Tuning a minibinder against a Marinimicrobium nucleotidyltransferase-like protein

Target, a nucleotidyltransferase-like protein from Marinimicrobium: MTNNDLDRLSAHLANRFPELEICALIGSRARGDAHPDSDWDFAIQWVKAPNDTWSTLTQTETLRLDLANWLSVPAEAIDLVELPTAGLAMRAAVAEEGLPLITRLPWFHFLSRTWRDLEEHYWNDVYAA

Starting binder: MDEKEELKEYLIERVRNVKNRLEIRGFIKELRGGHHGGDHTEKAIKILEKMLKKWAKILEELQ

Predicted complex (target, then binder):
């Protein structure tokens, strides 16, 4: 994906999904080692709306369909990782390799929390041995 | 102070903290004459060097 394509997608997402506070391209497409049949992997985070699991599921499915349409791929080719429920290994991969399409303050808070947690993990690992 | 400035200050302190810890670990390593009975010291230095790069990169990108 070119820088111009990333800018266009970023503008599209900001317009269509104002409650999407983090969206980053991840996986093989972010690393640049994707095959044509590779999935499109995105890490996402919504502005937290209290008390409405149904709204969250609807938002994520709507985003999947919108991305599939924008990319001209089947919906099954879109893989969305919701960062609030991701494990540390996935968070670290996103922080290391992710290409942010939305670069507002929540992205930098995510990076900071992830590196803090990863450093703690490293220290626990060293001293547990 | 707004949220962005608070995050910048936090990141500046994180970078400073890691740099200070690297200096301390380097001093300990020199006191041991480079002999590696202190394997934890070498591992700690490697972790701290990785973390310094990560923290500094966030601070740069946040502007």
């Amino acid at each position: 994906m070119t820088n111009n394509d990333l800018d266009r997608l970023s503008a599209h997402l900001a317009n269509r999904f104002p409650e999407l506070e983090i969206c980053a391209l991840i996986g093989s497409r972010a690393r640049g080692d994707a095959h044509p049949d590779s999935d499109w992997d995105f890490a996402i985070q919504w502005v937290k709306a209290p008390n409405d699991t149904w709204s969250t599921l609807t938002q994520t499915e709507t985003l999947r369909l919108d991305l599939a349409n924008w990319l001209s791929v089947p919906a099954e080719a879109i893989d969305l990782v919701e960062l609030p429920t991701a494990g540390l290994a996935m968070r670290a991969a996103v922080a290391e390799e992710g290409l942010p399409l939305i670069t507002r303050l929540p992205w930098f808070h995510f990076l900071s929390r992830t590196w803090r947690d990863l450093e703690e993990h490293y220290w626990n690992d060293v001293y547990a041995a | 102070m707004d949220e962005k400035e608070e995050l910048k200050e936090y990141l500046i302190e994180r970078v400073r903290n890691v740099k200070n810890r690297l200096e301390i670990r380097g001093f300990i390593k020199e006191l041991r004459g480079g002999h590696h009975g202190g394997d934890h010291t070498e591992k700690a230095i490697k972790i701290l060097e990785k973390m310094l790069k990560k923290w500094a990169k966030i601070l740069e990108e946040l502007q």

Every structure and binding change here is a computer prediction, with nothing measured in the lab.

Is E3Q+Y10M+L62K a downgrade from the starting binder? Binder E3 rests on target L105 and hydrogen-bonds to H109, Y10 grazes target S112 and R116, and L62 sits against target F108.

Prediction: yes, a large downgrade. No reliable pose emerges. A charged lysine may suit F108 poorly, but any of the substitutions could be responsible.

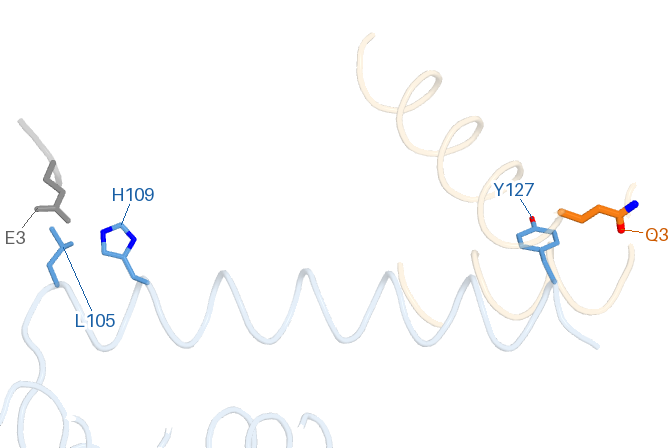
E3Q laid onto the earlier pose near target L105, H109 and Y127, with the old side chain gray, the new one orange and target residues blue. Only one of the repeated predictions is pictured each time, with dashes for its possible hydrogen bonds; the text goes by what most predictions agree on, which may be fewer bonds.

Does E3I+R25W+M51D bind tighter, looser or the same? Besides E3, this changes binder R25, which hydrogen-bonds to target Y127, and M51, which lies against target W115, E119 and Y122.

Prediction: much looser. The complex cannot be placed with confidence. One suspect is the aspartate, which would put negative charge among aromatic rings and beside target E119.

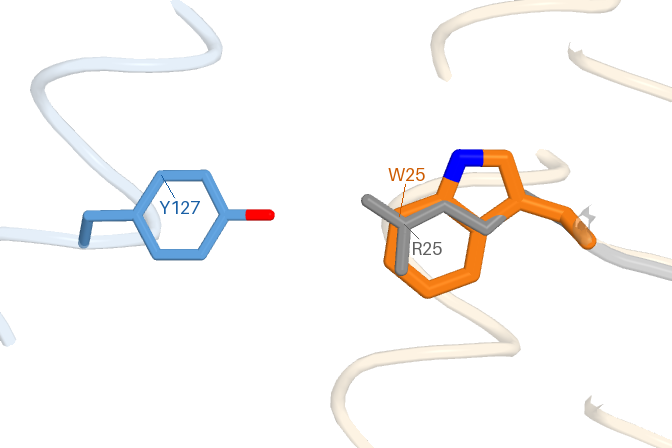
R25W laid onto the earlier pose near target Y127.

What does K54R do to binding? Binder K54 forms a salt bridge with target E96 and leans on W115.

Prediction: greatly reduced binding. The binder adopts a different pose, with R54 hydrogen-bonded to the backbone of target A95. The charge is unchanged, so arginine's bulkier tip may be hard to accommodate in this design.

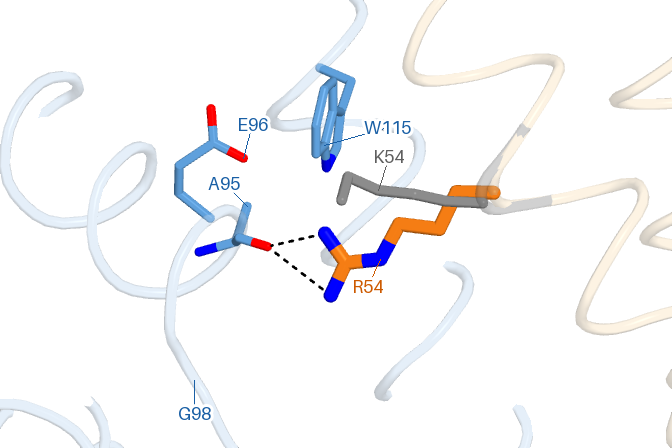
K54R near target A95, E96, G98 and W115, with the old binder laid onto the new pose.

Would L48F be a step down? Binder L48 nestles against target W123.

Prediction: yes, a big one. F48 still meets W123, but the pose shifts. Binder A44 and I47 lose W123, and M51 loses target Y122. The larger ring probably pushes its neighbours off the surface.

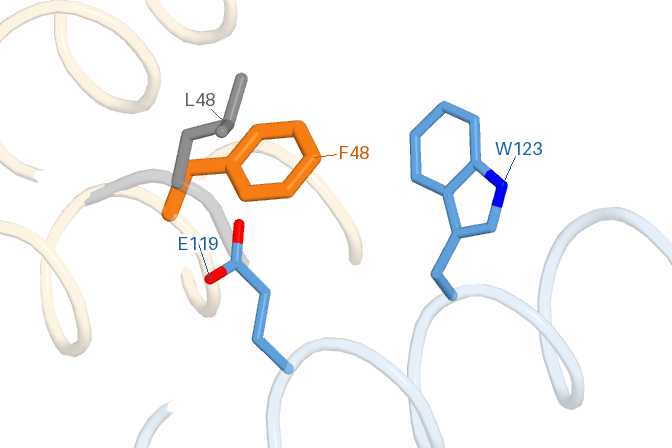
L48F beside target E119 and W123.

What is the verdict on L11H+I47M+L62I? Binder L11 only brushes target S112, I47 contacts target Y122 and W123, and L62 covers target F108.

Prediction: far looser. With no dependable pose, there are no contacts to explain the loss, and the starting binder remains the working design.

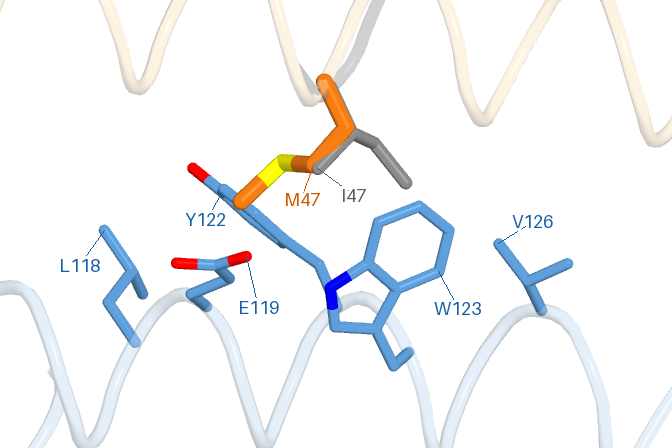
I47M laid onto the earlier pose among target L118, E119, Y122, W123 and V126.

How does binding respond to I47F? The binder's isoleucine lies against the rings of target Y122 and W123.

Prediction: greatly enhanced binding. F47 settles against target E119 and Y122, while binder W55 gains contact with E119 and M51 gives up Y122. A broad, flat ring likely fits this stretch of target helix better than a branched side chain does. I47F joins the working design.

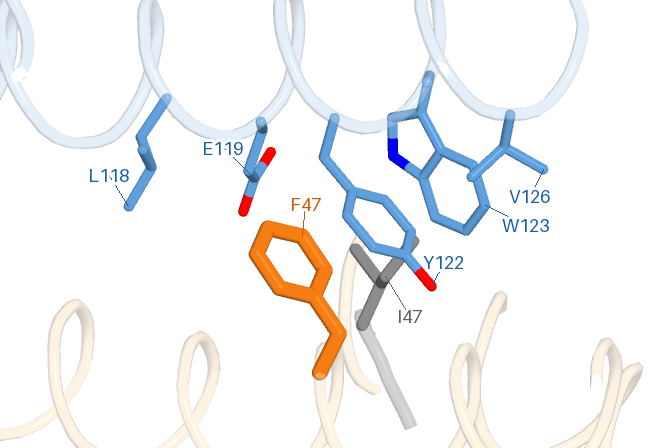
I47F among target L118, E119, Y122, W123 and V126.

Should R25W count as a downgrade from the new working design? Binder R25 donates a hydrogen bond to target Y127.

Prediction: yes, a severe one. W25 hydrogen-bonds to target E119 and spreads over Y122, W123 and V126, but the pose moves. Binder E3 trades target L105 and H109 for a salt bridge with R104, and binder Y10 lands on target L105 and F108. The new contacts seem not to repay the disturbance along the first helix.

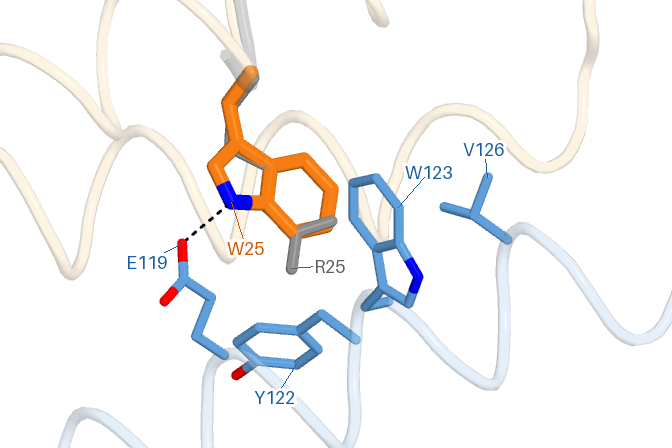
R25W near target E119, Y122, W123 and V126, with the old binder laid onto the new pose.

Is F47M+L48V+E61A tighter, looser or the same? Binder F47 lies on target E119 and Y122, L48 on target W123, and E61 on target F108.

Prediction: much looser. No convincing complex forms. Each side chain gets smaller, so the combination plausibly leaves too little surface to pack.

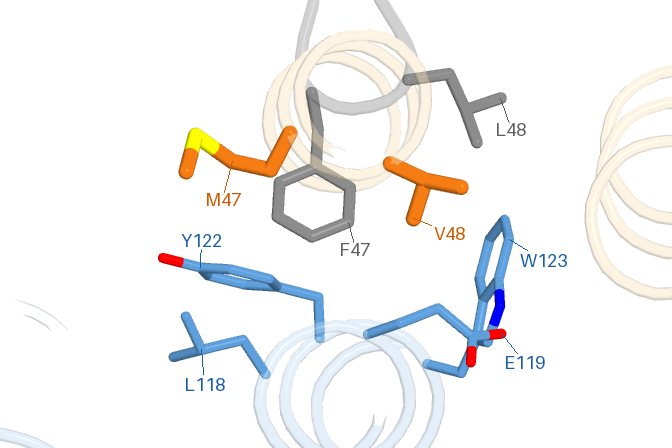
F47M and L48V near target L118, E119, Y122 and W123.

What follows for binding from K43I+F47K+L62F? Binder K43 skims target Y122, F47 presses on target E119 and Y122, and L62 meets target F108.

Prediction: sharply reduced binding. I43 finds no consistent partner, K47 lies along target Y122 and V126, and F62 touches target L105 and F108. Losing the ring at 47 is a reasonable explanation, though this candidate does not isolate it.

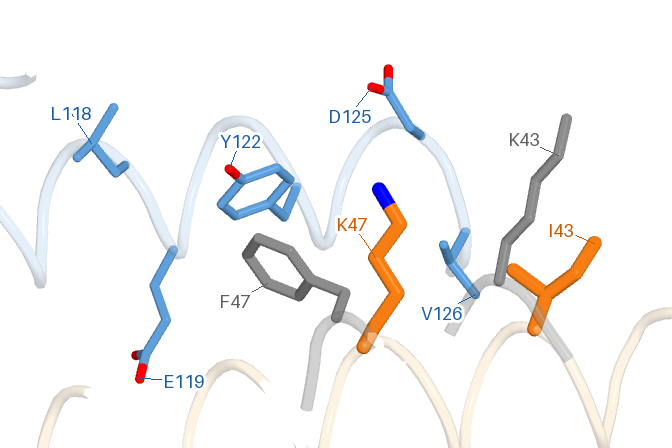
F47K and K43I near target L118, E119, Y122, D125 and V126.

Is Y10E+R25W+K54R a step down? Binder Y10 grazes target S112 and R116, R25 hydrogen-bonds to target Y127, and K54 pairs with target E96 while resting on W115.

Prediction: no, an upgrade. E10 just reaches target S112, W25 stacks against target W123, and R54 keeps the lysine's partners. Binder F47 adds target L118, and binder R14 meets target R116 despite their like charges.

R25W and K54R each fared badly as single substitutions, so context appears to matter. Perhaps removing Y10 disfavors the shifted pose seen with R25W alone, but no one substitution can claim the gain. All three enter the working design.

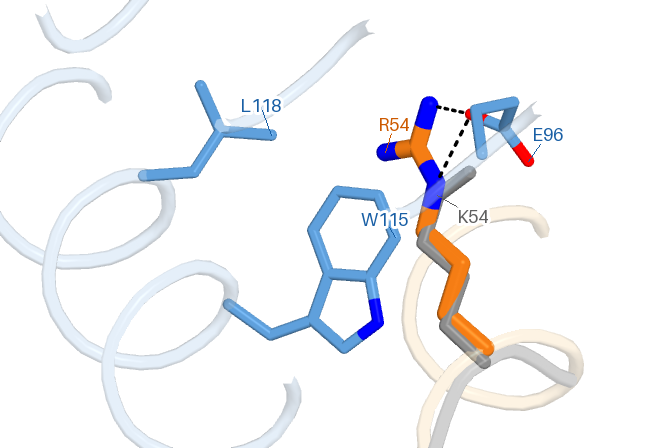
K54R beside target E96, W115 and L118.

Where does M51L+E61R+L62F leave binding? Binder M51 lies against target W115 and E119, while E61 now only brushes target F108 and L62 rests on it.

Prediction: far looser. The pose becomes too uncertain to read. Branched leucine may fit less well than flexible methionine, but the other substitutions could equally be at fault.

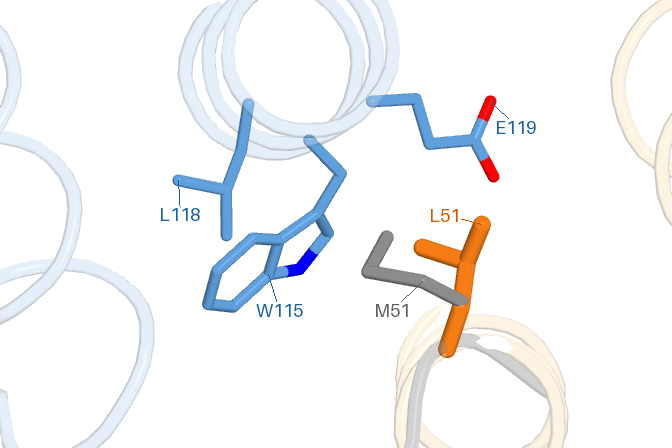
M51L laid onto the earlier pose near target W115, L118 and E119.

What is the binding consequence of E10A? Binder E10 has only a glancing contact with target S112.

Prediction: greatly reduced binding. The pose shifts, leaving A10 faintly touching target L105. Direct contacts do not explain so large a loss. Glutamate's charge might help orient the helix near binder R14 and target R116.

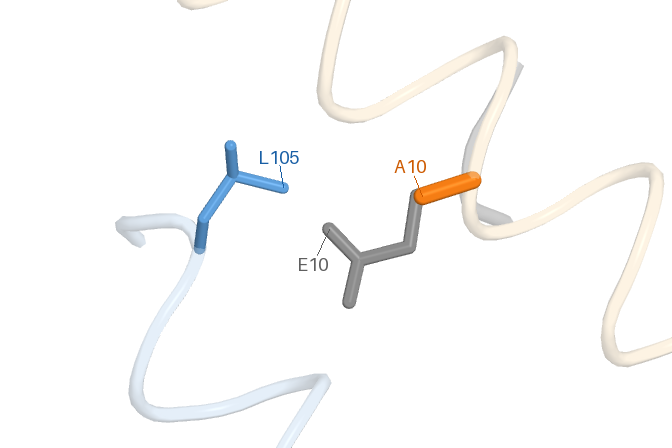
E10A near target L105, with the old binder laid onto the new pose.

Is I58L a downgrade? Binder I58 sits against target L111 and W115.

Prediction: no, essentially a lateral move. L58 keeps L111 and exchanges W115 for target F108 and S112. This largely nonpolar patch seems to accept either shape, and the working design keeps isoleucine.

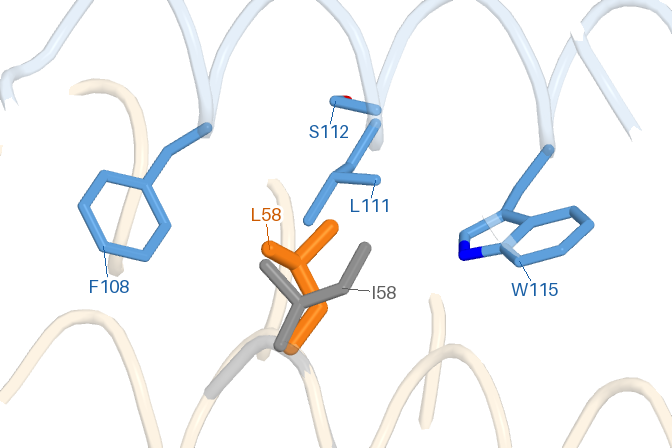
I58L among target F108, L111, S112 and W115.

Does E61Q tighten binding, loosen it or leave it alone? Binder E61 sits at the fringe of target F108.

Prediction: about the same. Q61 lightly touches target F108 and L111, suggesting that the charge matters little at this edge. E61 stays.

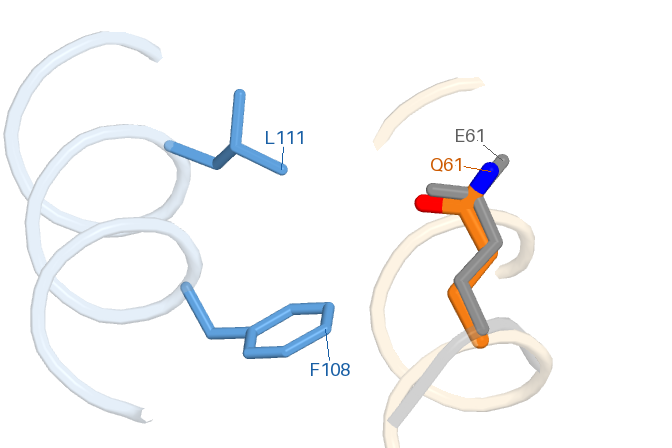
E61Q beside target F108 and L111.

How does E3H+K4M+F47W affect binding? Binder E3 contacts target L105 and hydrogen-bonds to H109, K4 also meets L105, and F47 covers target L118, E119 and Y122.

Prediction: reduced binding. H3 loses H109 and only skims L105, which M4 still contacts. W47 adds target W123, but binder A44 loses a backbone hydrogen bond to target Y122. The lost hydrogen bonds may outweigh the extra packing.

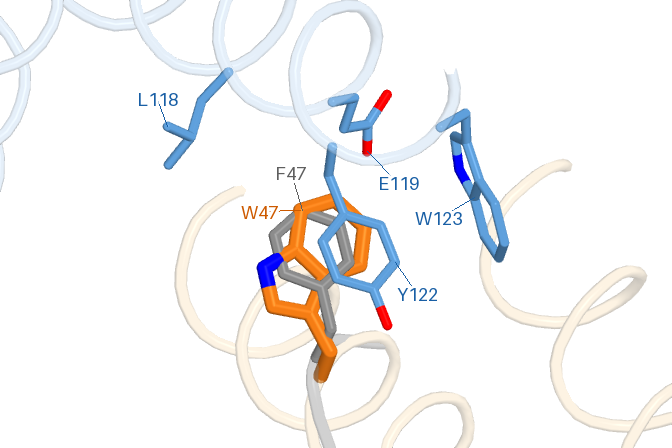
F47W among target L118, E119, Y122 and W123.

Would L7T+W25M+M51Y be a downgrade? Binder L7 lies on target F108 and H109, W25 on target W123, and M51 on target W115 and E119.

Prediction: yes, a steep one. No trustworthy pose results. Threonine and methionine offer less nonpolar surface than the residues they replace, and tyrosine may crowd W115, but these effects cannot be separated.

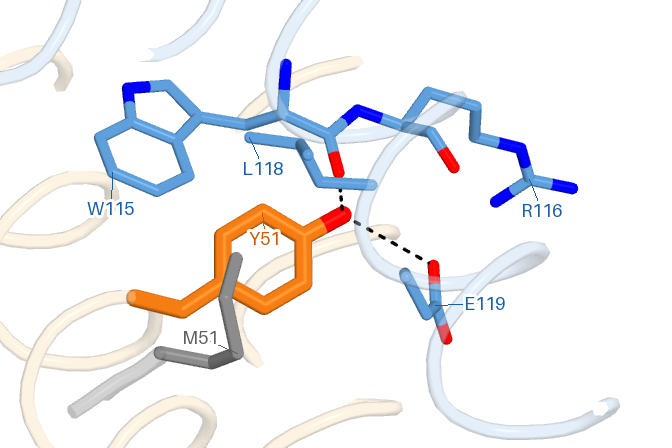
M51Y near target W115, R116, L118 and E119.

The best design overall is Y10E+R25W+I47F+K54R, with a confidently modelled interface and much better predicted binding than the start.

Final binder: MDEKEELKEELIERVRNVKNRLEIWGFIKELRGGHHGGDHTEKAIKFLEKMLKRWAKILEELQ

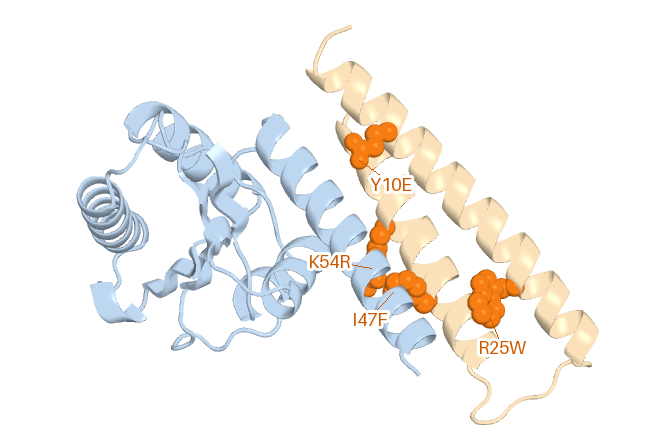
The final complex, with the target pale blue, the binder pale orange and the side chains that differ from the start as orange spheres.

The predictions favor a binder that covers the target's aromatic-rich helical face from L105 to W123. The clearest preference is phenylalanine at binder position 47, against target L118, E119 and Y122. Nearby, leucine suits position 48 better than a bulky ring. Binder M51 and W55 cover target W115 and E119, position 58 accepts isoleucine or leucine, and binder L7 and L62 cover target F108. Every candidate altering 7, 51 or 62 fares badly, though always with other substitutions present.

The favored designs also keep polar partners: binder E3 for target H109, binder R14 and W55 for target E119, and a positive side chain at 54 for target E96. W25 and R54 are favored only as a set with E10 in the F47 design, while position 61 tolerates glutamate or glutamine. The predictions argue against shrinking E10 to alanine, against adding bulk that shifts the pose and, more tentatively, against putting charges at the packing positions 47, 51 and 62.